Fitting a nanobody to a DUF6438 protein

A binder for this site has to satisfy two kinds of chemistry at once. The surface is mostly helical, with leucines and valines lying among glutamines, glutamates and lysines. Covering the greasy side chains is favorable, but burying a polar neighbor without a hydrogen-bond partner has a cost.

The target is a DUF6438 domain-containing protein from Gammaproteobacteria: MVCSNNSRLWDKFSAALQFSRAAGVILTNHHRRPIIKKVIYLVVLTLLFGCSDTEQWQPQIERMVADSPTKAQVVSFSRGACYGTCPVYDFYIFPDDNFVFIGRAHVDKIGAYRGTLEAGTFQSLINLVDNNNFLKLSRIGYFGKSNSESATFKCGSYETDHPTVSIGVQLQEMELTVAHNLGCSDFPDEQVLLKMFATFEQVVVLNSKGLI

The starting binder is a 126-residue nanobody: EVQLQASGGGLVQAGGSLRLSCAASGRTDSISTMAWFRQAPGKEREFVTAINLFIGSTSYTDSVKGRFTISRDNAKNTVYLEMNSLKPEDTAVYYCATVDARRSWNPYNPSDVAYWGQGTQVTVSS

Folding the sequences together gives this model.
Amino acid sequence: MVCSNNSRLWDKFSAALQFSRAAGVILTNHHRRPIIKKVIYLVVLTLLFGCSDTEQWQPQIERMVADSPTKAQVVSFSRGACYGTCPVYDFYIFPDDNFVFIGRAHVDKIGAYRGTLEAGTFQSLINLVDNNNFLKLSRIGYFGKSNSESATFKCGSYETDHPTVSIGVQLQEMELTVAHNLGCSDFPDEQVLLKMFATFEQVVVLNSKGLI
Amino acid sequence: EVQLQASGGGLVQAGGSLRLSCAASGRTDSISTMAWFRQAPGKEREFVTAINLFIGSTSYTDSVKGRFTISRDNAKNTVYLEMNSLKPEDTAVYYCATVDARRSWNPYNPSDVAYWGQGTQVTVSS
């Protein structure tokens, strides 16, 4: 069952996720919880009338929001733009081994698509990031060129016009992100990053036949 | 630079088996996936199978599923292709290939392959 306007549905889904993050910040003020819950509920309701896949996604969105910040679990891989025609997309992986692909540019399919990974893939990727000190890497967060004098990380070498690849990990209350601009090289953790990002990208490519 | 040495090809009767090897040398710390492609006479090089060197996940083209098995020995920087129940349609030059985690990323597409080995001939007689 396929919606005719998948990209519009996933734009709304992406906006709801960003809105949920903003709502989390507002929730630290403690007196805004009822308003945030109503707004999130209204966003979920508007998605219900988009298509039949919207009904399937509405309960998932509600569980993600209702259980946030403590229970949402997702890992993501993103590939950003370069100078030229490299693919630009986001890929979200859930604990039940379902995925969402969002094609943005230079891919065979623009918009949002869903599918299923081989059982155990989510856990394998979690184990991969854990085994490679992802928490430590996430304290730096961005392995690319910085213009700040106070920056502690520097590329040994840098070439412009390369894409940035990113891994995001949301586990309960932990939200970690590591990004690597592929023009940034010659630094201590480079090989660890290349291996992790290549593994995530390989999962994407193997499961995105016809989409990329 | 990475160098790939493929071996193990030969002539076999239909229903038989062969084992191919591909040993990698040089700057092997940058490779992420090793793959096998094949090229039959007069046809384009096509994807056969791949294995991720970090988590061991595999992929196979439909025509070889259940008959071919890719495996790895990371200590030797080597992948193997066990080919069973061989058919005349499997006759081809078999190439091992890899993608570079920094510059190429799609092992299904020959144009994205970073390094090619020389081929090894597999011939399956009827």
């Amino acid at each position: 069952m396929v919606c005719s306007n998948n990209s519009r549905l996933w734009d709304k889904f992406s906006a709801a996720l960003q809105f949920s993050r903003a709502a989390g910040v507002i929730l630290t003020n403690h007196h805004r919880r009822p308003i945030i819950k109503k707004v999130i509920y209204l966003v979920v309701l508007t998605l219900l009338f988009g298509c039949s896949d919207t009904e399937q996604w509405q309960p998932q969105i509600e569980r993600m929001v209702a259980d946030s910040p403590t229970k949402a679990q997702v890992v993501s891989f993103s590939r950003g733009a370069c100078y030229g025609t490299c693919p630009v997309y986001d890929f979200y992986i859930f604990p039940d081994d379902n995925f969402v692909f969002i094609g943005r540019a230079h891919v065979d399919k623009i918009g949002a698509y869903r599918g299923t990974l081989e059982a155990g893939t989510f856990q394998s990727l979690i184990n991969l990031v854990d085994n490679n000190n992802f928490l430590k890497l996430s304290r730096i967060g961005y392995f690319g060129k910085s213009n700040s004098e106070s920056a502690t990380f520097k590329c040994g070498s840098y070439e412009t016009d390369h894409p940035t690849v990113s891994i995001g990990v949301q586990l309960q209350e932990m939200e970690l992100t590591v990004a690597h601009n592929l023009g940034c090289s010659d630094f201590p953790d480079e090989q660890v990053l290349l291996k992790m990002f290549a593994t995530f990208e390989q999962v994407v490519v193997l499961n995105s036949k016809g989409l990329i | 630079e990475v160098q790939l040495q493929a071996s193990g090809g030969g002539l076999v009767q239909a229903g038989g088996s062969l084992r191919l090897s591909c040993a990698a040398s040089g700057r092997t710390d940058s490779i992420s996936t090793m793959a096998w492609f094949r090229q039959a006479p007069g046809k384009e090089r096509e994807f056969v199978t791949a294995i991720n060197l970090f988590i061991g996940s595999t992929s196979y083209t439909d025509s070889v599923k259940g008959r071919f098995t890719i495996s790895r020995d990371n200590a030797k920087n080597t992948v193997y292709l066990e080919m069973n129940s061989l058919k005349p349609e499997d006759t081809a030059v078999y190439y091992c290939a890899t993608v570079d985690a920094r510059r190429s990323w799609n092992p299904y597409n020959p144009s994205d392959v970073a390094y090619w080995g020389q081929g090894t001939q597999v011939t399956v007689s009827s």

Numbering runs sequentially along each chain rather than by an antibody scheme. Every structure and binding effect here comes from computation, not experiment. Each variant is built on, and compared with, the best design so far: the incumbent.

The binder with glycine in place of Trp105 is predicted to underperform the incumbent. This CDR3 tryptophan lies against the target's Pro87, Glu201, Val205 and Ile212. Without it the variant cannot be placed reliably, so the lost packing is only a likely explanation.

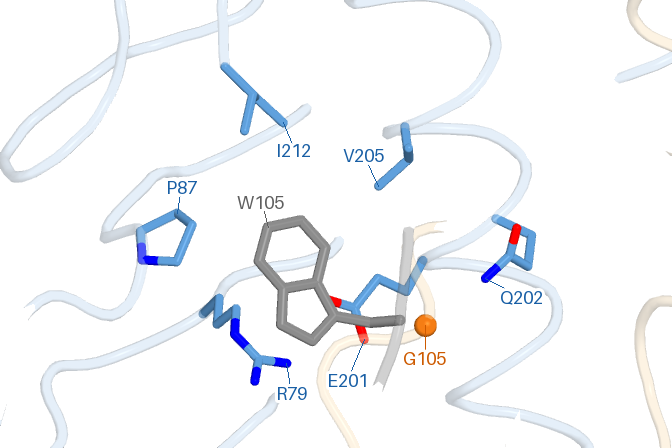
Glycine in place of Trp105 near the target's Pro87, Glu201, Val205 and Ile212, with the old side chain gray, the new residue orange and target residues blue. These views use one predicted model apiece and draw its polar contacts as dashes; some don't hold up in repeat predictions, and the text doesn't count them.

Between the incumbent and a variant with leucine in place of Asp29, the better predicted binder is the incumbent. The CDR1 aspartate only grazes the target's Gln191 and Lys195. A greasy side chain may suit this polar edge poorly, but the variant's position on the target is too uncertain to tell.

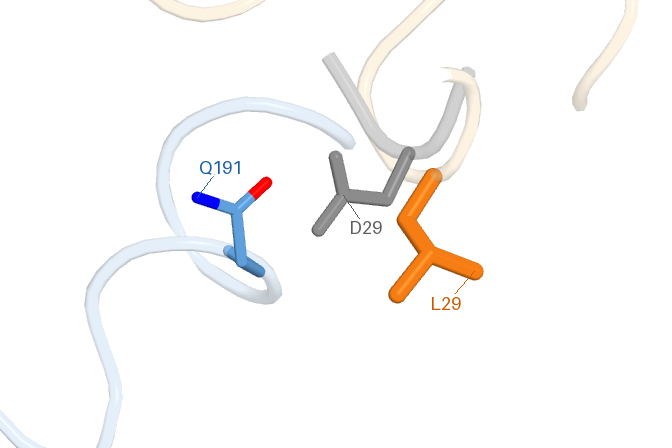
Leucine in place of Asp29 near the target's Gln191, with the variant laid onto the earlier design's pose.

With leucine in place of Tyr108, predicted binding improves. The CDR3 tyrosine rests on the target's Val205 and Leu206, whereas leucine meets Lys209. A smaller, nonaromatic side chain may fit more easily here, though the contacts alone do not explain the gain. Leu108 is carried forward.

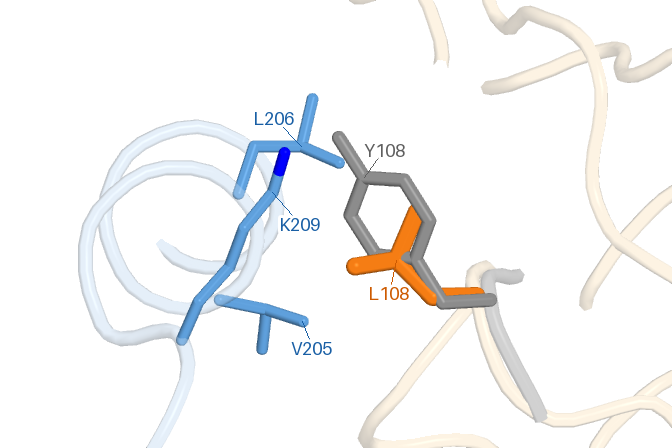
Leucine in place of Tyr108, with the target's Val205, Leu206 and Lys209.

The binder with proline in place of Ile51 is expected to fall far short of the incumbent. The isoleucine hardly reaches the target's Gln202, and the variant has no dependable docking position. Proline restricts the backbone and lacks an amide hydrogen, so it may distort the base of CDR2.

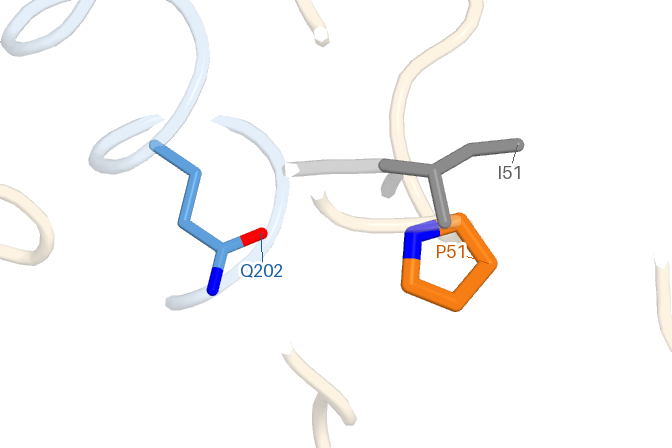
Proline in place of Ile51, near the target's Gln202.

Set the incumbent against a variant with asparagine in place of Phe54 and threonine in place of Ser59, and neither is clearly the better predicted binder. In CDR2, asparagine keeps phenylalanine's contact with the target's Lys195 and adds a hydrogen bond to Thr199. Threonine, like serine, touches the target's Leu206. Meanwhile the binder's Ala101 loses the target's Leu194, so gains and losses may cancel. Neither replacement is kept.

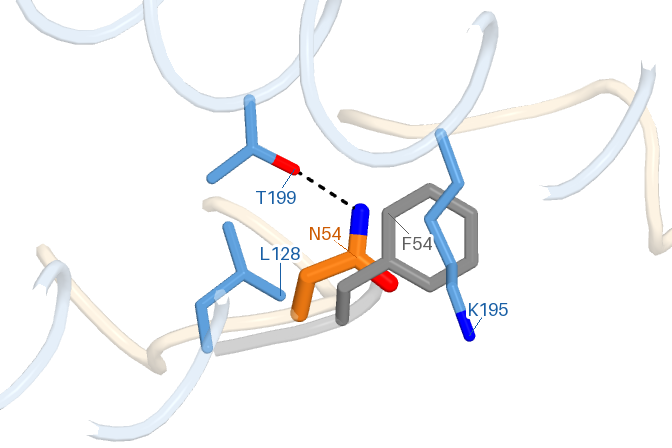
Asparagine in place of Phe54, with the target's Leu128, Lys195 and Thr199.

With isoleucine in place of Ala101, computed binding improves greatly. Both CDR3 residues touch the target's Leu194, but isoleucine offers it much more hydrocarbon. Elsewhere, the binder's Ser32 gains a hydrogen bond to the target's Gln202, Ser59 bonds to the backbone of the target's Leu206, and Trp105 reaches the target's Val165. Better filling at one spot seems to settle the wider interface. Ile101 joins the incumbent.

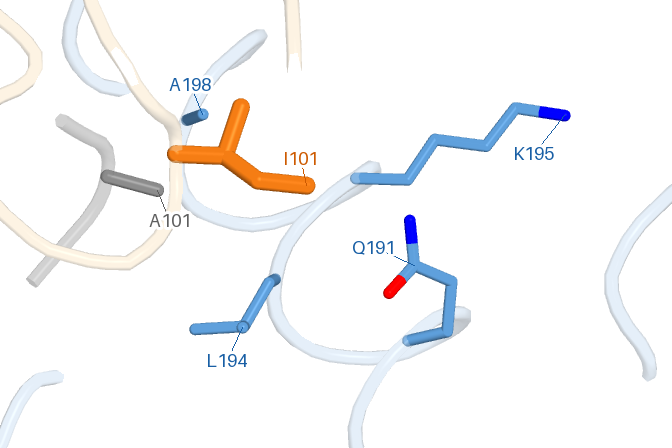
Isoleucine in place of Ala101, with the target's Gln191, Leu194, Lys195 and Ala198.

The binder with glutamine in place of Phe54 is predicted to trail the incumbent by a wide margin. Glutamine keeps the contact with the target's Lys195 and adds Thr199, but the binder's Ser32 and Asn52 lose their hydrogen bonds to the target's Gln202, and Asn52 also loses its bond to Thr199. Since asparagine was tolerated in an earlier pair, these losses are a likelier cause than polarity itself.

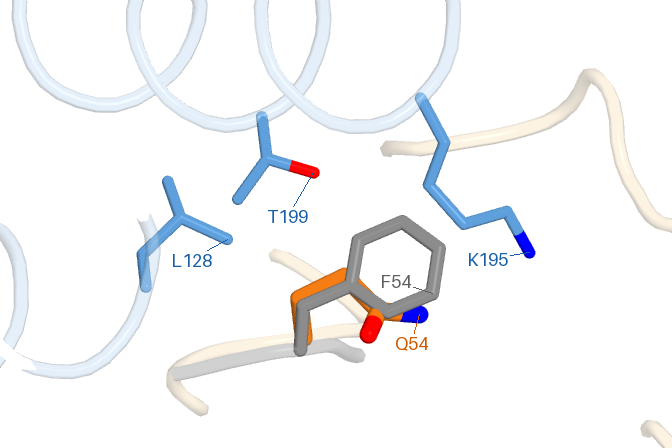
Glutamine in place of Phe54, with the target's Leu128, Lys195 and Thr199.

Of the incumbent and a variant with valine in place of Ile55 and alanine in place of Ser57, the model favors the variant as a binder. Valine keeps the target's Ser124 and Thr199 while giving up Leu125 and Leu128. Alanine sits against the target's Val203 and Leu206, which serine only brushed. A methyl group plausibly suits that greasy patch better than a hydroxyl, but the two CDR2 replacements cannot be credited separately. Both are carried forward.

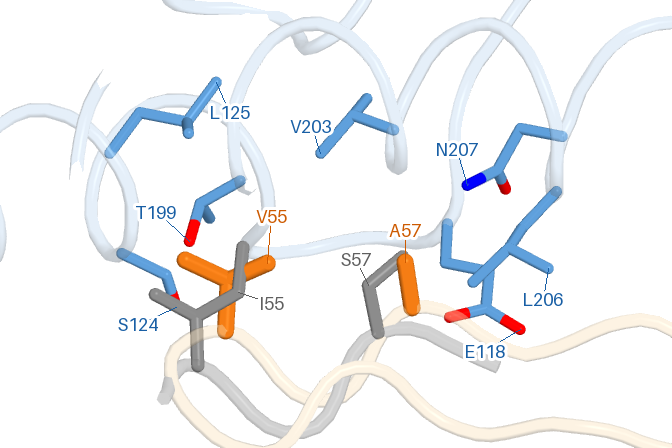
Valine in place of Ile55 and alanine in place of Ser57, with the target's Ser124, Leu125, Thr199, Val203 and Leu206.

With proline in place of Asp29 and lysine in place of Phe54, predicted binding worsens sharply. The backbone hydrogen bond from position 29 moves from the target's Gln191 to Lys195. The new lysine keeps the target's Leu128 but trades Lys195 for Thr199. Repulsion between the lysines could contribute, as could a stiffer CDR1, and the pair leaves the cause open.

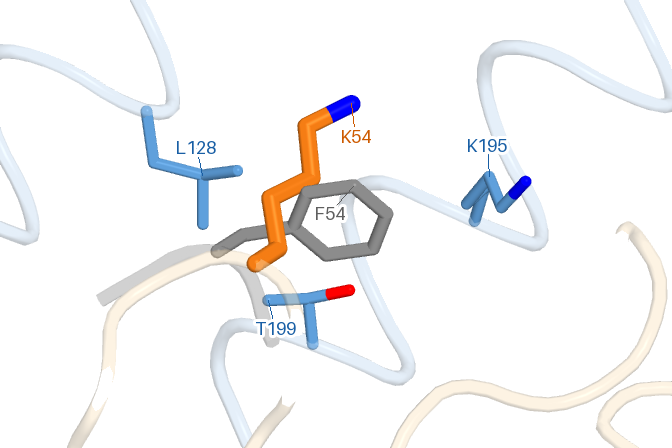
Lysine in place of Phe54, with the target's Leu128, Lys195 and Thr199.

The binder with glycine in place of Trp105, now built on the current incumbent, is predicted to underperform it badly. Here tryptophan nestles among the target's Arg79, Val165, Leu182, Phe197, Ala198 and Glu201. Glycine preserves only the backbone hydrogen bond to the target's Gln202, which suggests that the ring's value lies in filling this largely hydrophobic pocket.

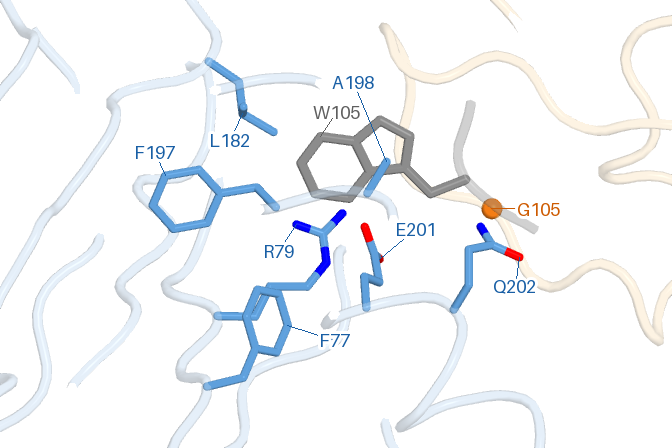
Glycine in place of Trp105, with the target's Arg79, Leu182, Phe197, Ala198, Glu201 and Gln202.

Between the incumbent and a variant with tyrosine in place of Ser32, the incumbent is by far the better computed binder. Tyrosine exchanges serine's hydrogen bond to the target's Gln202 for one to Gln191, and lies against Leu194, Lys195 and Ala198. However, the binder's Trp105 loses the target's Val165 and Leu182. The added bulk in CDR1 may unseat more valuable contacts.

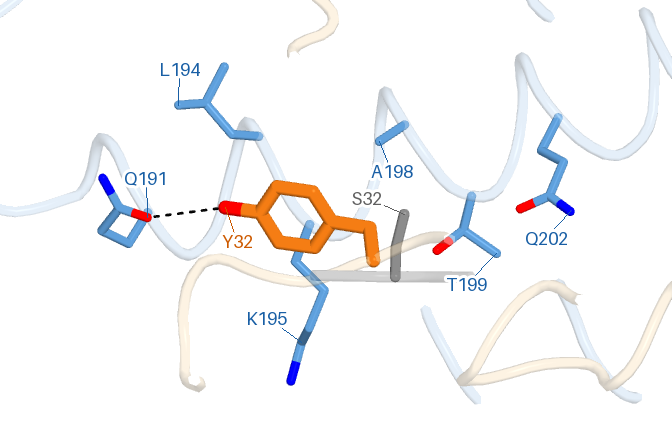
Tyrosine in place of Ser32, with the target's Gln191, Leu194, Lys195, Ala198 and Gln202.

With proline in place of Ser59, expected binding drops steeply. Proline still touches the target's Leu206 but cannot donate serine's hydrogen bond to its backbone. That loss, perhaps with strain in the binder's own backbone, probably accounts for the result.

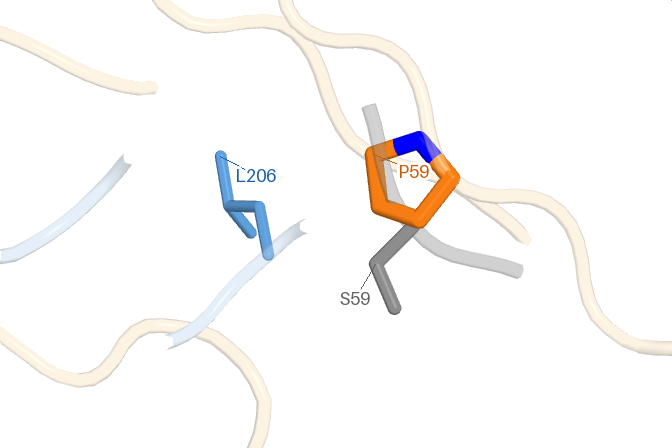
Proline in place of Ser59, with the target's Leu206.

The binder with leucine in place of Ser32 is predicted to do much worse than the incumbent. Leucine reaches the target's Ala198 but cannot hydrogen-bond to Gln202, and the binder's Asn52 loses its bond to that glutamine too. As with tyrosine, a larger residue seems a poor exchange for a small polar one.

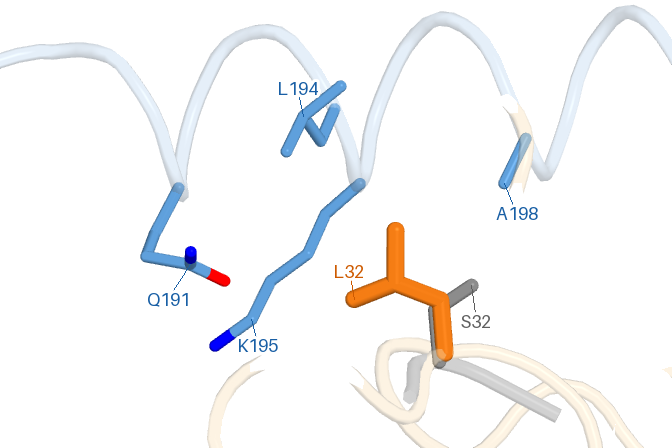
Leucine in place of Ser32 near the target's Leu194, Lys195 and Ala198, with the old binder laid onto the new pose.

Of the incumbent and a variant with serine in place of Ile101, the prediction strongly favors the incumbent. Isoleucine covers the target's Leu194 and Ala198, which serine scarcely reaches, and the binder's Trp105 again loses the target's Val165 and Leu182. Together with the alanine comparison, this points to a need for hydrophobic bulk.

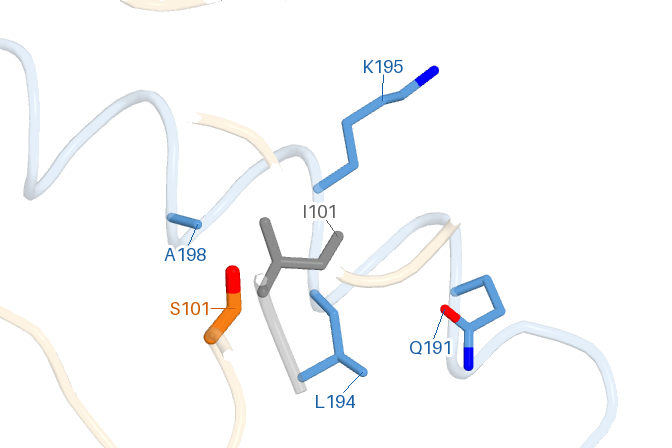
Serine in place of Ile101, with the target's Leu194 and Ala198.

With phenylalanine in place of Leu108, modelled binding worsens greatly. Leucine by now rests on the target's Val205, and the ring adds Leu206 and Lys209. Yet the binder's Trp105 loses the target's Arg79, Val165 and Leu182. Both aromatics tried here fare worse than leucine, perhaps because a ring shifts how CDR3 sits.

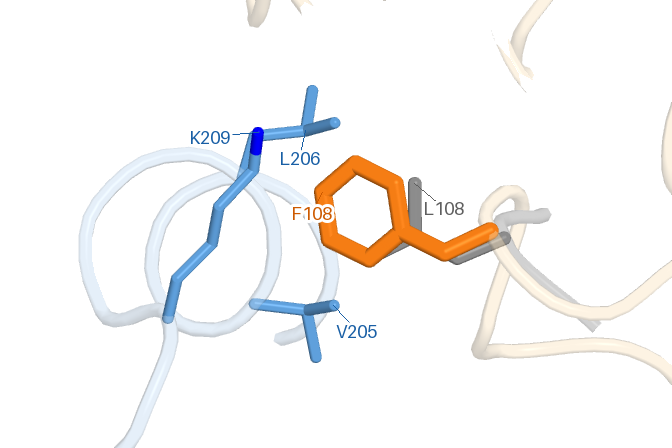
Phenylalanine in place of Leu108, with the target's Val205, Leu206 and Lys209.

The binder with tyrosine in place of Pro107 is expected to lag far behind the incumbent. Tyrosine presses against the target's Gln202, Val205 and Leu206, which proline only skims. But the binder's Ile101 loses the target's Ala198, and Trp105 loses the target's Val165. Proline may matter more for shaping CDR3 than for contact.

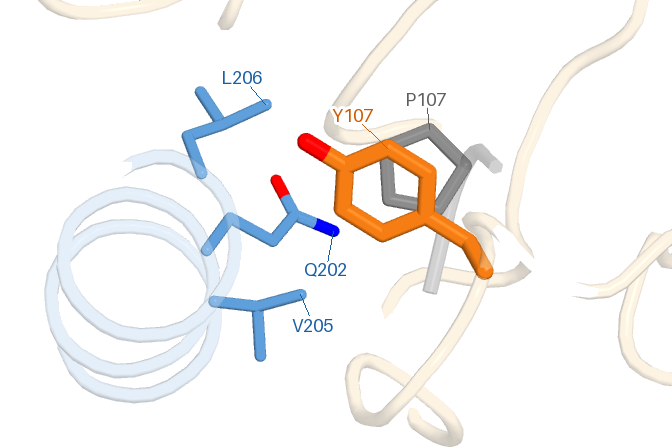
Tyrosine in place of Pro107, with the target's Gln202, Val205 and Leu206.

Against a variant with threonine in place of Ile101 and asparagine in place of Arg102, the incumbent is much the better predicted binder. Threonine keeps the target's Ala198 but swaps Leu194 for Lys195, and asparagine makes only glancing contact with Leu194, where arginine lay. Uncovering that leucine is a plausible cause, though neither replacement is isolated.

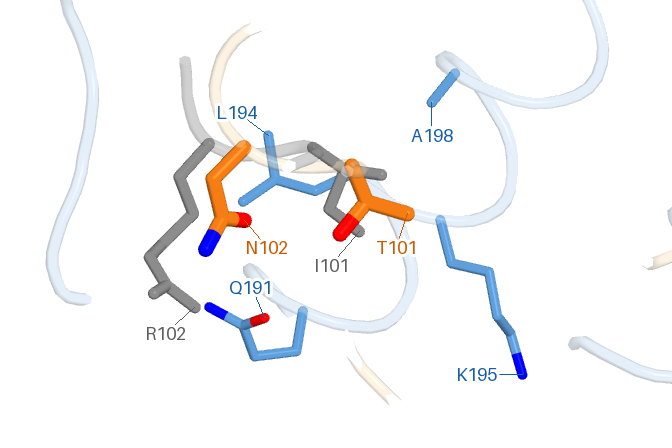
Threonine in place of Ile101 and asparagine in place of Arg102, with the target's Gln191, Leu194, Lys195 and Ala198.

The best design overall carries Val55, Ala57, Ile101 and Leu108. It is predicted to bind far better than the starting nanobody, and its interface is modelled with confidence.

Its sequence is: EVQLQASGGGLVQAGGSLRLSCAASGRTDSISTMAWFRQAPGKEREFVTAINLFVGATSYTDSVKGRFTISRDNAKNTVYLEMNSLKPEDTAVYYCATVDIRRSWNPLNPSDVAYWGQGTQVTVSS

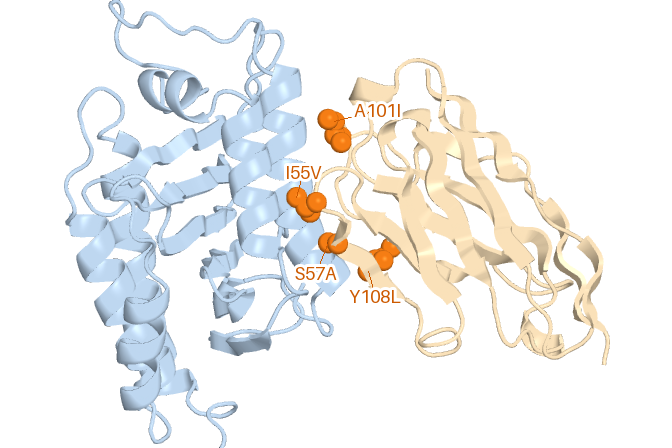
The whole final complex, with the target pale blue, the binder pale orange and the side chains that differ from the start as orange spheres.

For this target, the predictions favor a hydrophobic CDR3: tryptophan at 105 in the pocket around the target's Val165, Leu182 and Phe197, isoleucine at 101 over its Leu194 and Ala198, and leucine at 108 on its Val205. They also favor small polar side chains alongside, with the binder's Ser32 and Asn52 bonding to the target's Gln202 and Ser59 to the backbone of its Leu206. In CDR2, the compact pair of Val55 and Ala57 does well, and nothing tried beats phenylalanine at 54.

The predictions argue against shrinking 101 or 105, enlarging 32, putting aromatics at 107 or 108, and placing proline at 51 or 59. Extra contact at a replaced residue is a poor guide on this surface, since it often comes with Trp105 losing part of its pocket.